Mutating a minibinder against a DNA-binding response regulator

The target was a DNA-binding response regulator from unclassified Elusimicrobiota, possibly just one domain of that protein.

Target sequence: MGNTILIAEDDKLARKTLTQYFEAAGFKVYSADTCKDTVRLACLHLPDCFLFDYHLADDTIVPACLFIRSHDQLRNAPIVILSGDPKQAAHSYNACQADVFLEKGGYYPEILAAVKRQLRRVEQQNGNVKPSDITLDGRTMRILKNGLPMVCLSPEQFRLFSVLFERKPDFVTEDEIGAYVFQDLPREKREAIASLIYRLRQNLGPQHARRIKCKKGLGWVYVQPRLRAKDRAV

The starting design was a 75-residue minibinder: MKSKKLEKAMAKFFKKESRKIKKELKGSISNEAMAEFAGLLYDIFIAAKNNKKLYKKRKKELKEFFKKLKKLKKK

Predicted structure:
Amino acid sequence: MGNTILIAEDDKLARKTLTQYFEAAGFKVYSADTCKDTVRLACLHLPDCFLFDYHLADDTIVPACLFIRSHDQLRNAPIVILSGDPKQAAHSYNACQADVFLEKGGYYPEILAAVKRQLRRVEQQNGNVKPSDITLDGRTMRILKNGLPMVCLSPEQFRLFSVLFERKPDFVTEDEIGAYVFQDLPREKREAIASLIYRLRQNLGPQHARRIKCKKGLGWVYVQPRLRAKDRAV
Amino acid sequence: MKSKKLEKAMAKFFKKESRKIKKELKGSISNEAMAEFAGLLYDIFIAAKNNKKLYKKRKKELKEFFKKLKKLKKK
Repeated sequence: MGNTILIAEDDKLARKTLTQYFEAAGFKVYSADTCKDTVRLACLHLPDCFLFDYHLADDTIVPACLFIRSHDQLRNAPIVILSGDPKQAAHSYNACQADVFLEKGGYYPEILAAVKRQLRRVEQQNGNVKPSDITLDGRTMRILKNGLPMVCLSPEQFRLFSVLFERKPDFVTEDEIGAYVFQDLPREKREAIASLIYRLRQNLGPQHARRIKCKKGLGWVYVQPRLRAKDRAV
Repeated sequence: MKSKKLEKAMAKFFKKESRKIKKELKGSISNEAMAEFAGLLYDIFIAAKNNKKLYKKRKKELKEFFKKLKKLKKK
């Protein structure tokens, strides 16, 4: 059987649509519409990963995230949060220790890709691969290093960094980047990707700018720093 | 902020109570019992935010839950 996911969403149509989409992608899906039921189902089914709307019928998702991170068997499971307002509530998202923050109402294949990447990251953590020290905070448009703010980005810069970071180690074509970063903006009104990359690199500083690479015909990629052999877990 | 402080306390509370139940049951608890335990911890957290009398009631329910589980494990 494939992976198990717990989806928390209080809107009945959105919950049904997400459930059907992830089932078609081969997941076993459990769903909840309240924070309390999310906590209960997490314990009952021990899902491999979580996809949460930030706001639920009875509360925000924050209590469920805190419980999951406190649970010995669940604390390392990926948490992906969907939010209608990624710019605003940084501390609540940081308190969740969520792995990914995505804009609510986004493109479902992109949500699925983010979930699958997080599951692959956890599988790799059982080998000799160091986890990323970078976390994305969609609430404040910040990149966090080990939980501390590193840089604040414009919305377009944040989406650009996010797509590269989440798709690592794969190249992302400029067409894919443009569609994600500029969304509904017509192509003729879009800034050139290279110009946006240049400004992103200025905000990141030289050390982190080096992680963003380009290859003609393939697009752009975020290169995760490798563990040195002496720093690997035995 | 008051909510940030409460969230930190909640994480600490969840961790403490989870360790306690595993220690008292010597590491074995069914998923169904863990789900009921998790629901009780959530109710305690909500009561702590809002109502001291309700908080005491929910904590008493947690003690009764532990007593029930210990009785079942001895059998």

The site on the target was largely helical. It included a nonpolar patch of V62, P63, L66 and F67, a stretch bearing K36, V39, R40, C43 and L44, and loop residues such as D58 and D59. The binder met it with helices 1 and 2. All structures and changes in binding described here were computed, and none was measured.

Round 1. Predicted effect on affinity of F to H at position 14: strongly detrimental. In helix 1 of the binder, F14 had rested against target L66 and F67. With histidine there, the complex could not be modelled reliably. The smaller, more polar ring was probably a poor partner for these greasy side chains. The starting design was kept.

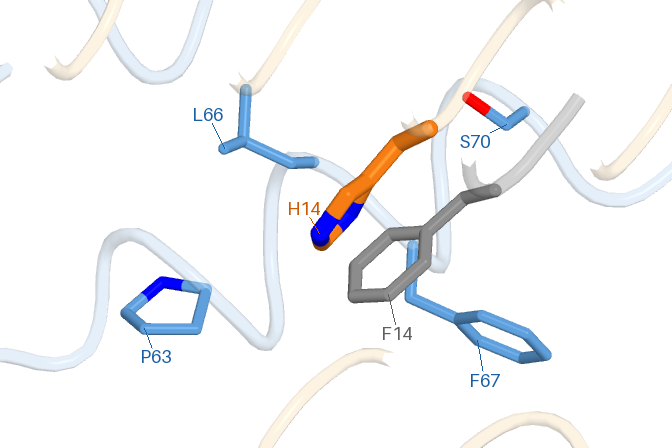
F to H at position 14 beside target P63, L66, F67 and S70, with the old side chain gray, the new one orange and target residues blue. Each close-up shows one of several predicted models, with close polar atoms joined by dashes; the text goes by what most predictions agree on, which may be fewer bonds.

Round 2. Here M to L at position 34 was examined, and predicted binding was diminished by it. This helix 2 methionine had only grazed target C43 and H71, and leucine grazed C43 alone. The shorter, branched side chain may have lacked the reach, though such faint contacts explained little. M34 stayed.

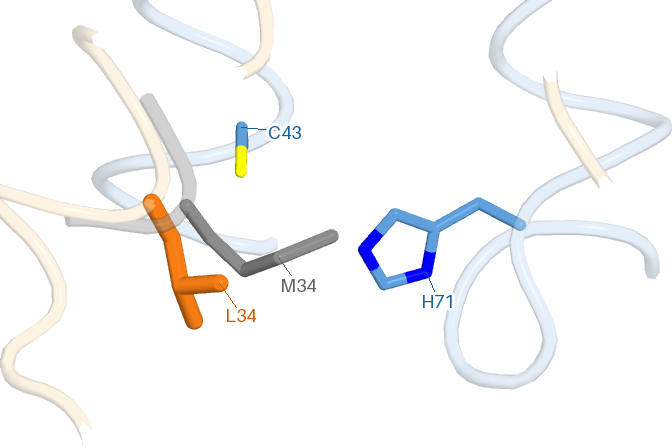
M to L at position 34, with target C43 and H71.

Round 3. The variant with E to V at position 32 was modelled as a worse binder than the best design so far. Both side chains lay against target L44 from helix 2, but the backbone hydrogen bond from binder A11 to target S70 disappeared. The local contacts did not explain the result, although valine is generally less suited to a helix than glutamate. The mutation was dropped.

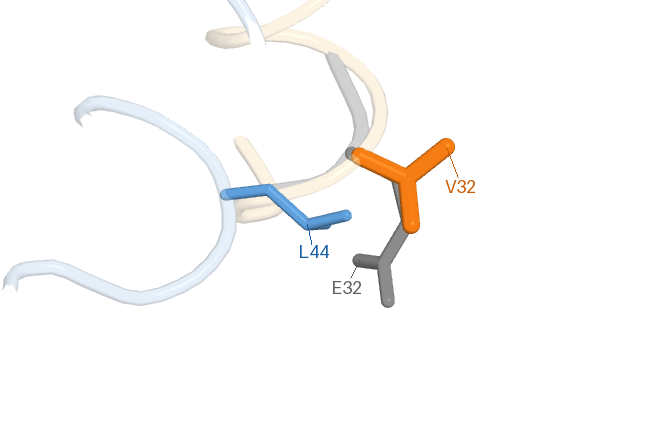
E to V at position 32, with target L44.

Round 4. Model output for A to I at position 11 with D to S at position 43: severely impaired binding. Binder A11, in helix 1, had made the backbone hydrogen bond to target S70, while D43, in helix 2, had formed a salt bridge with target K36. The variant had no trustworthy placement. Crowding by isoleucine or loss of the charge pair could each have been responsible, and neither mutation was kept.

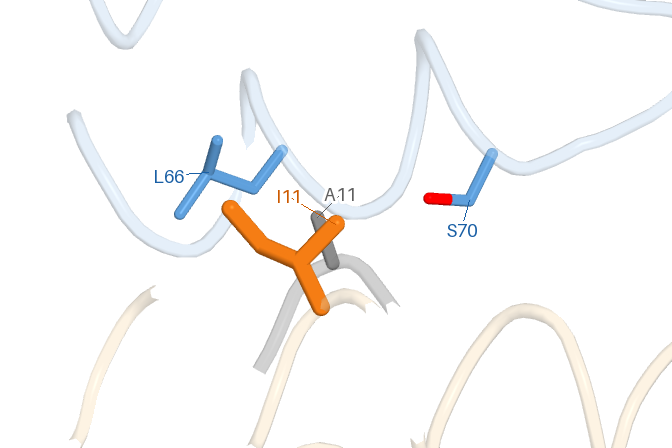
A to I at position 11 near target L66 and S70, with the variant laid onto the earlier design's pose.

Round 5. Expected effect on affinity of E to L at position 36: highly detrimental. Binder E36, in helix 2, had just brushed target R40, and the leucine variant could not be positioned with confidence. So light a contact hardly accounted for the drop, but an acid near arginine may have offered an attraction that leucine could not. E36 was retained.

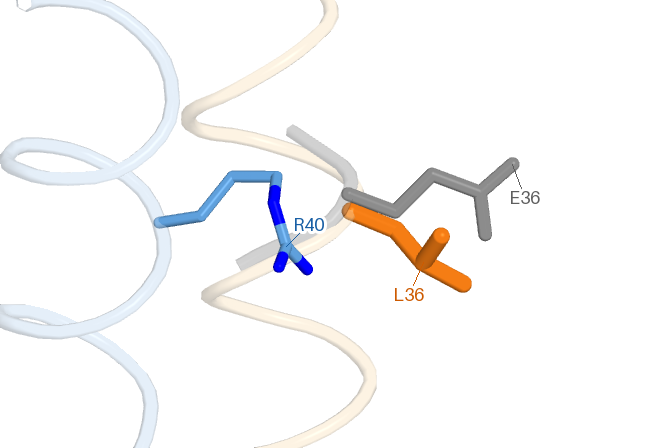
E to L at position 36, with target R40.

Round 6. Here E to Q at position 7 and K to F at position 49 were examined together, and computed binding was diminished. Binder E7, in helix 1, had leaned on target V62 and L66, and K49, in helix 2, had paired with target D59. The variant's pose was uncertain. Phenylalanine could not replace that salt bridge, a plausible cost, but the effects of the mutations were not separable. Both were discarded.

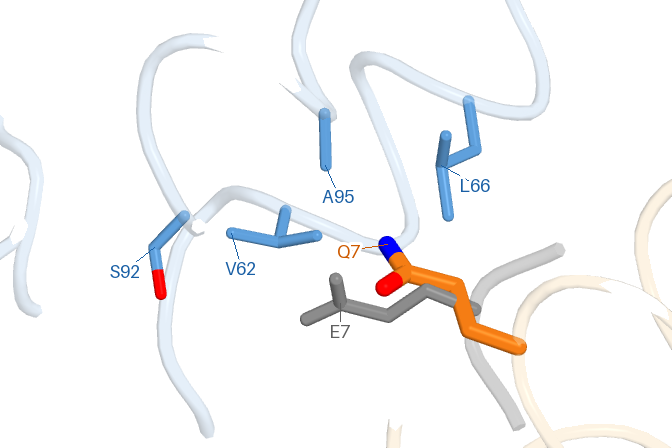
E to Q at position 7 near target V62, L66, S92 and A95, with the variant laid onto the earlier design's pose.

Round 7. The variant with S to M at position 18 was predicted to be a better binder than the best design so far. Serine, in helix 1, had made no consistent contact, whereas methionine reached target F67, S70 and H71. Binder L41 also settled against F67. The longer side chain apparently covered unused surface, outweighing the lost contacts of binder E7 with L66 and A38 with C43, and the lost A11 hydrogen bond to S70. M18 was carried forward.

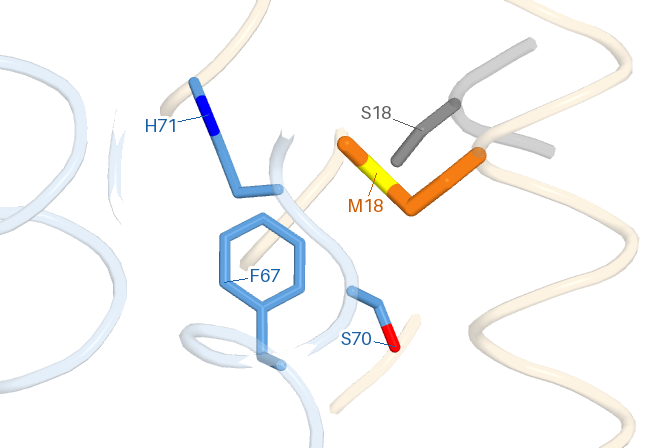
S to M at position 18, with target F67, S70 and H71.

Round 8. Model output for A to V at position 11: impaired binding. Binder A11 by now sat against target L66, and valine did the same without adding a partner. Its branched side chain may have been awkward in the helix or too bulky so near the target, which would also fit the isoleucine variant of round 4. Alanine stayed.

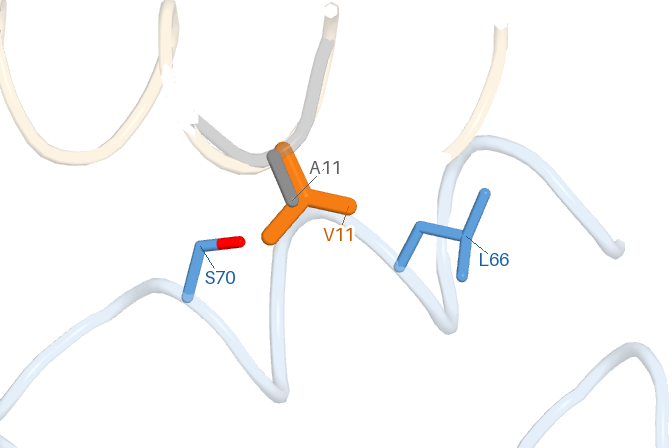
A to V at position 11 near target L66 and S70, with the old binder laid onto the new pose.

Round 9. Computed effect on affinity of A to R at position 35: strongly detrimental. This helix 2 alanine had nestled against target R40 and L44, and arginine kept only L44. Binder F14 and A38 gained contacts, but E7 left target V62, K22 lost its salt bridge to target D72, and N31 lost its hydrogen bond to the L44 backbone. A long, positive side chain beside R40 probably shifted the binder through both bulk and repulsion. It was not kept.

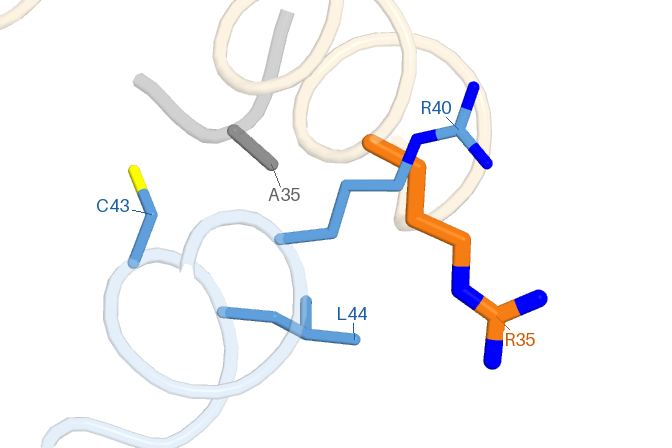
A to R at position 35, with target R40, C43 and L44.

Round 10. Here A to G at position 11 was examined, and modelled binding was essentially unaffected. Glycine only skimmed target L66 and S70, giving up alanine's firmer contact with L66. That contact seemed to matter little, and the variants at this position together suggested that smallness counted for more. The best design so far kept A11.

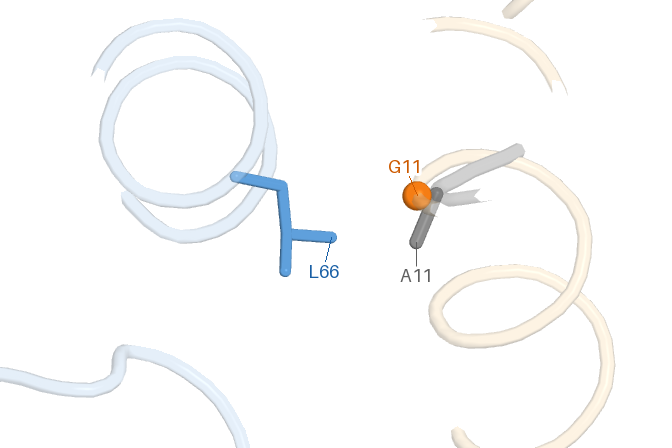
A to G at position 11 near target L66, with the old binder laid onto the new pose.

Round 11. The variant with K to M at position 4 and A to I at position 35 was expected to bind less well than the best design so far. In helix 1, K4 had grazed target H91, while methionine lay against S92. Isoleucine kept target R40 but exchanged L44 for C43. Binder E7 and F45 gained contacts, yet the N31 hydrogen bond was lost again, and A38 parted from target V39. The echo of round 9 suggested crowding at position 35, though M4 could have contributed. Neither was retained.

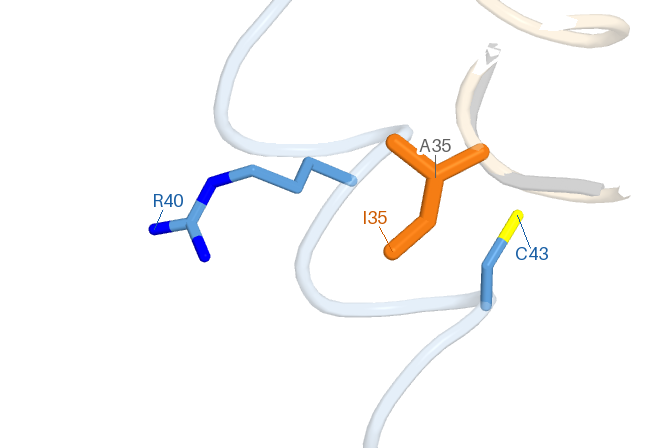
A to I at position 35 near target R40 and C43, with the old binder laid onto the new pose.

Round 12. Model output for M to H at position 18: binding about unaltered. Histidine met target F67, S70 and H71 just as methionine had. This partly polar spot seemed to accept either chemistry, provided the side chain reached farther than serine. M18 remained.

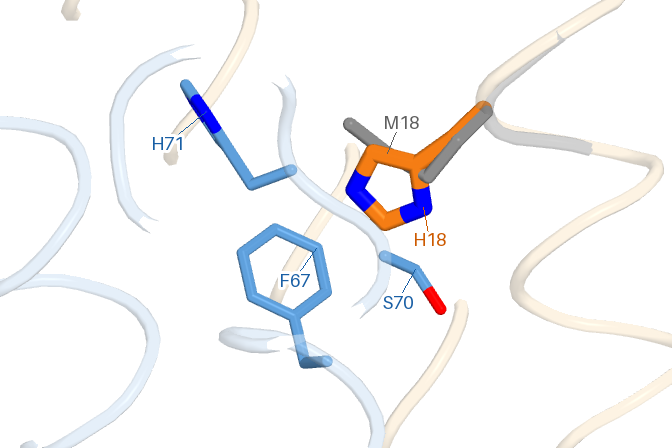
M to H at position 18 near target F67, S70 and H71, with the old binder laid onto the new pose.

Round 13. Predicted effect on affinity of A to M at position 38: severely detrimental. Binder A38, in helix 2, had been tucked against target V39 and F67, and no dependable complex emerged with methionine. Where a methyl group already touched the target, there was probably no room for a long side chain. Alanine was kept.

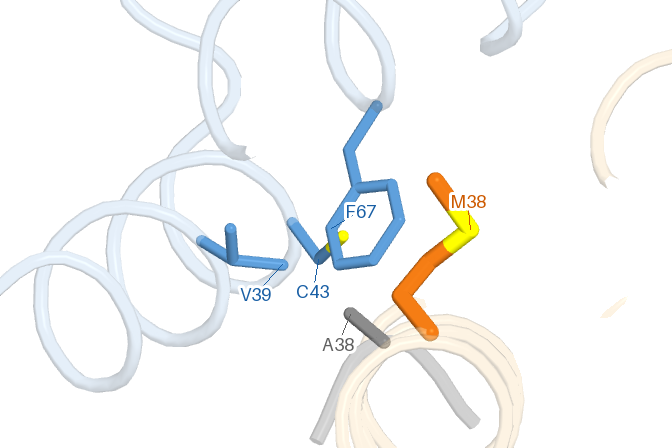
A to M at position 38, with target V39, C43 and F67.

Round 14. Here K to N at position 22 was examined, and predicted binding was enhanced by it. The helix 1 lysine's salt bridge with target D72 became a hydrogen bond from asparagine, and binder F45 gained contact with target L66. Giving up a charge pair is not an obvious gain, but the shorter side chain may have let the binder seat more snugly. N22 was carried forward.

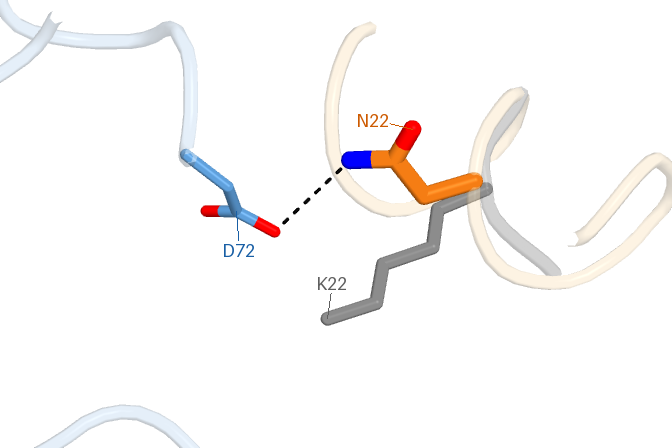
K to N at position 22 near target D72, with the old binder laid onto the new pose.

Round 15. The variant with F to Y at position 14 and G to M at position 39 was computed to be a better binder than the best design so far. Tyrosine preserved the contacts with target L66 and F67, offering a full-sized aromatic ring as histidine had not. In helix 2, glycine had scarcely reached target K36 and V39, whereas methionine lay along K36 and R40, whose long stems can accept nonpolar contact. Methionine may also have steadied the helix, but neither mutation could be credited alone. Both were carried forward.

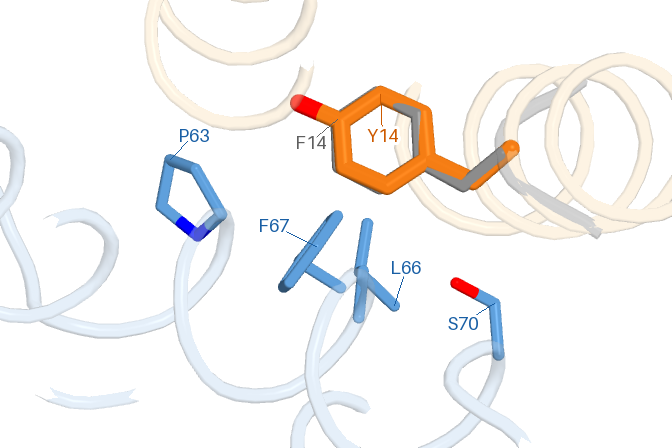
F to Y at position 14, with target P63, L66, F67 and S70.

Round 16. Model output for Y to F at position 14 with I to Q at position 46: impaired binding. The restored phenylalanine still met target L66 and F67. In helix 2, glutamine replaced isoleucine's nonpolar contact with target D59 by a hydrogen bond. Binder M10 and A11 gained contacts around L66, while M34 and F37 left target F67, and M34 also left H71. That shift may have been the cost, but it could not be assigned to either mutation. Y14 and I46 stayed.

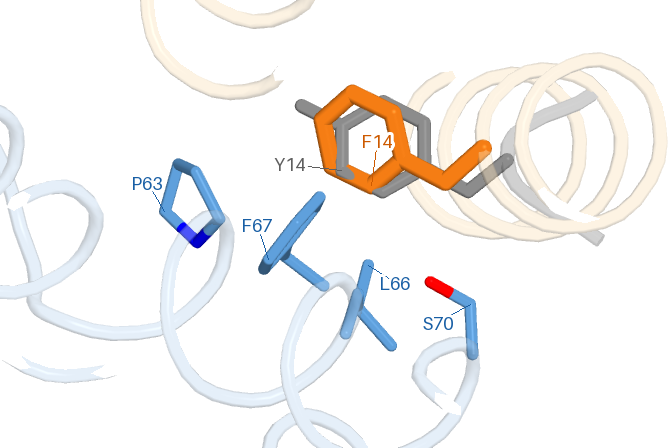
Y to F at position 14, with target P63, L66, F67 and S70.

Round 17. Expected effect on affinity of F to I at position 45: detrimental. From helix 2, F45 had spanned target V62, P63 and L66, whereas isoleucine made no lasting contact. Binder E7, M10 and A11 gained contacts, but M34 and F37 left target F67, and A38 left V39. Being nonpolar was apparently insufficient without the ring's reach. F45 was retained.

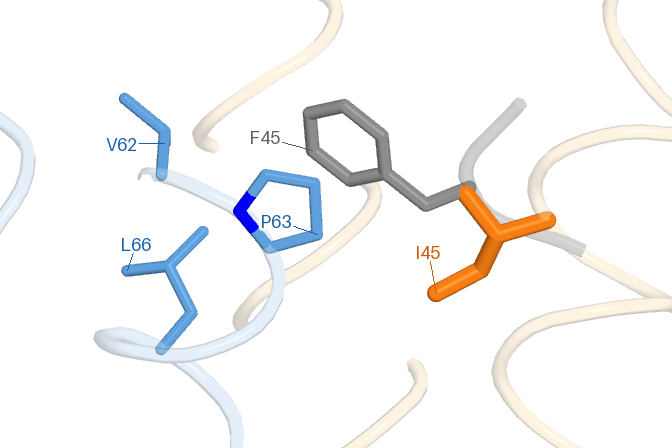
F to I at position 45, with target V62, P63 and L66.

The best design overall came from round 15 and differed from the start by Y14, M18, N22 and M39. It was predicted to bind far better, with a confidently modelled interface.

Final sequence: MKSKKLEKAMAKFYKKEMRKINKELKGSISNEAMAEFAMLLYDIFIAAKNNKKLYKKRKKELKEFFKKLKKLKKK

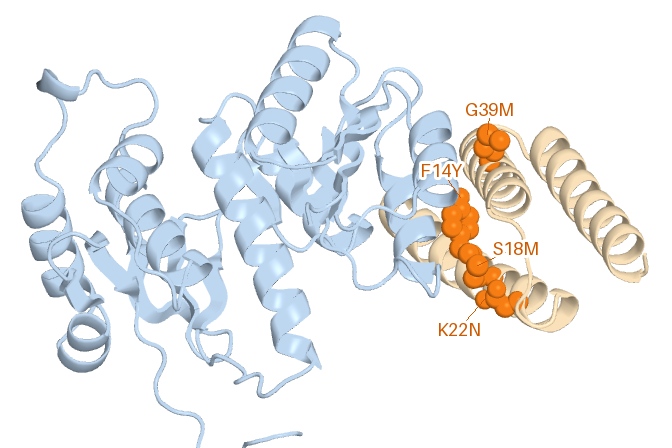
The final complex, with the target pale blue, the binder pale orange and the side chains that differ from the start as orange spheres.

For this target, the predictions favored broad coverage of the nonpolar patch. That meant aromatic binder residues at position 14, against target L66 and F67, and at position 45, against V62, P63 and L66. Binder M34, F37 and L41 also gathered around target F67, while Y42 lay against C35, K36 and P63 and hydrogen-bonded to D58. Position 18 needed reach, supplied by methionine or histidine, and position 22 did better with asparagine than lysine opposite target D72. Binder Y14 and M39 were favored as a pair.

The predictions also favored small side chains at binder positions 11, 35 and 38, and keeping E32, M34 and E36. The salt bridges from binder D43 to target K36 and from binder K49 to target D59 seemed worth preserving, as did I46, although none was tested alone. The changes to avoid were added bulk where alanine already met the target, a positive charge beside target R40, and smaller replacements for the aromatic rings at positions 14 and 45.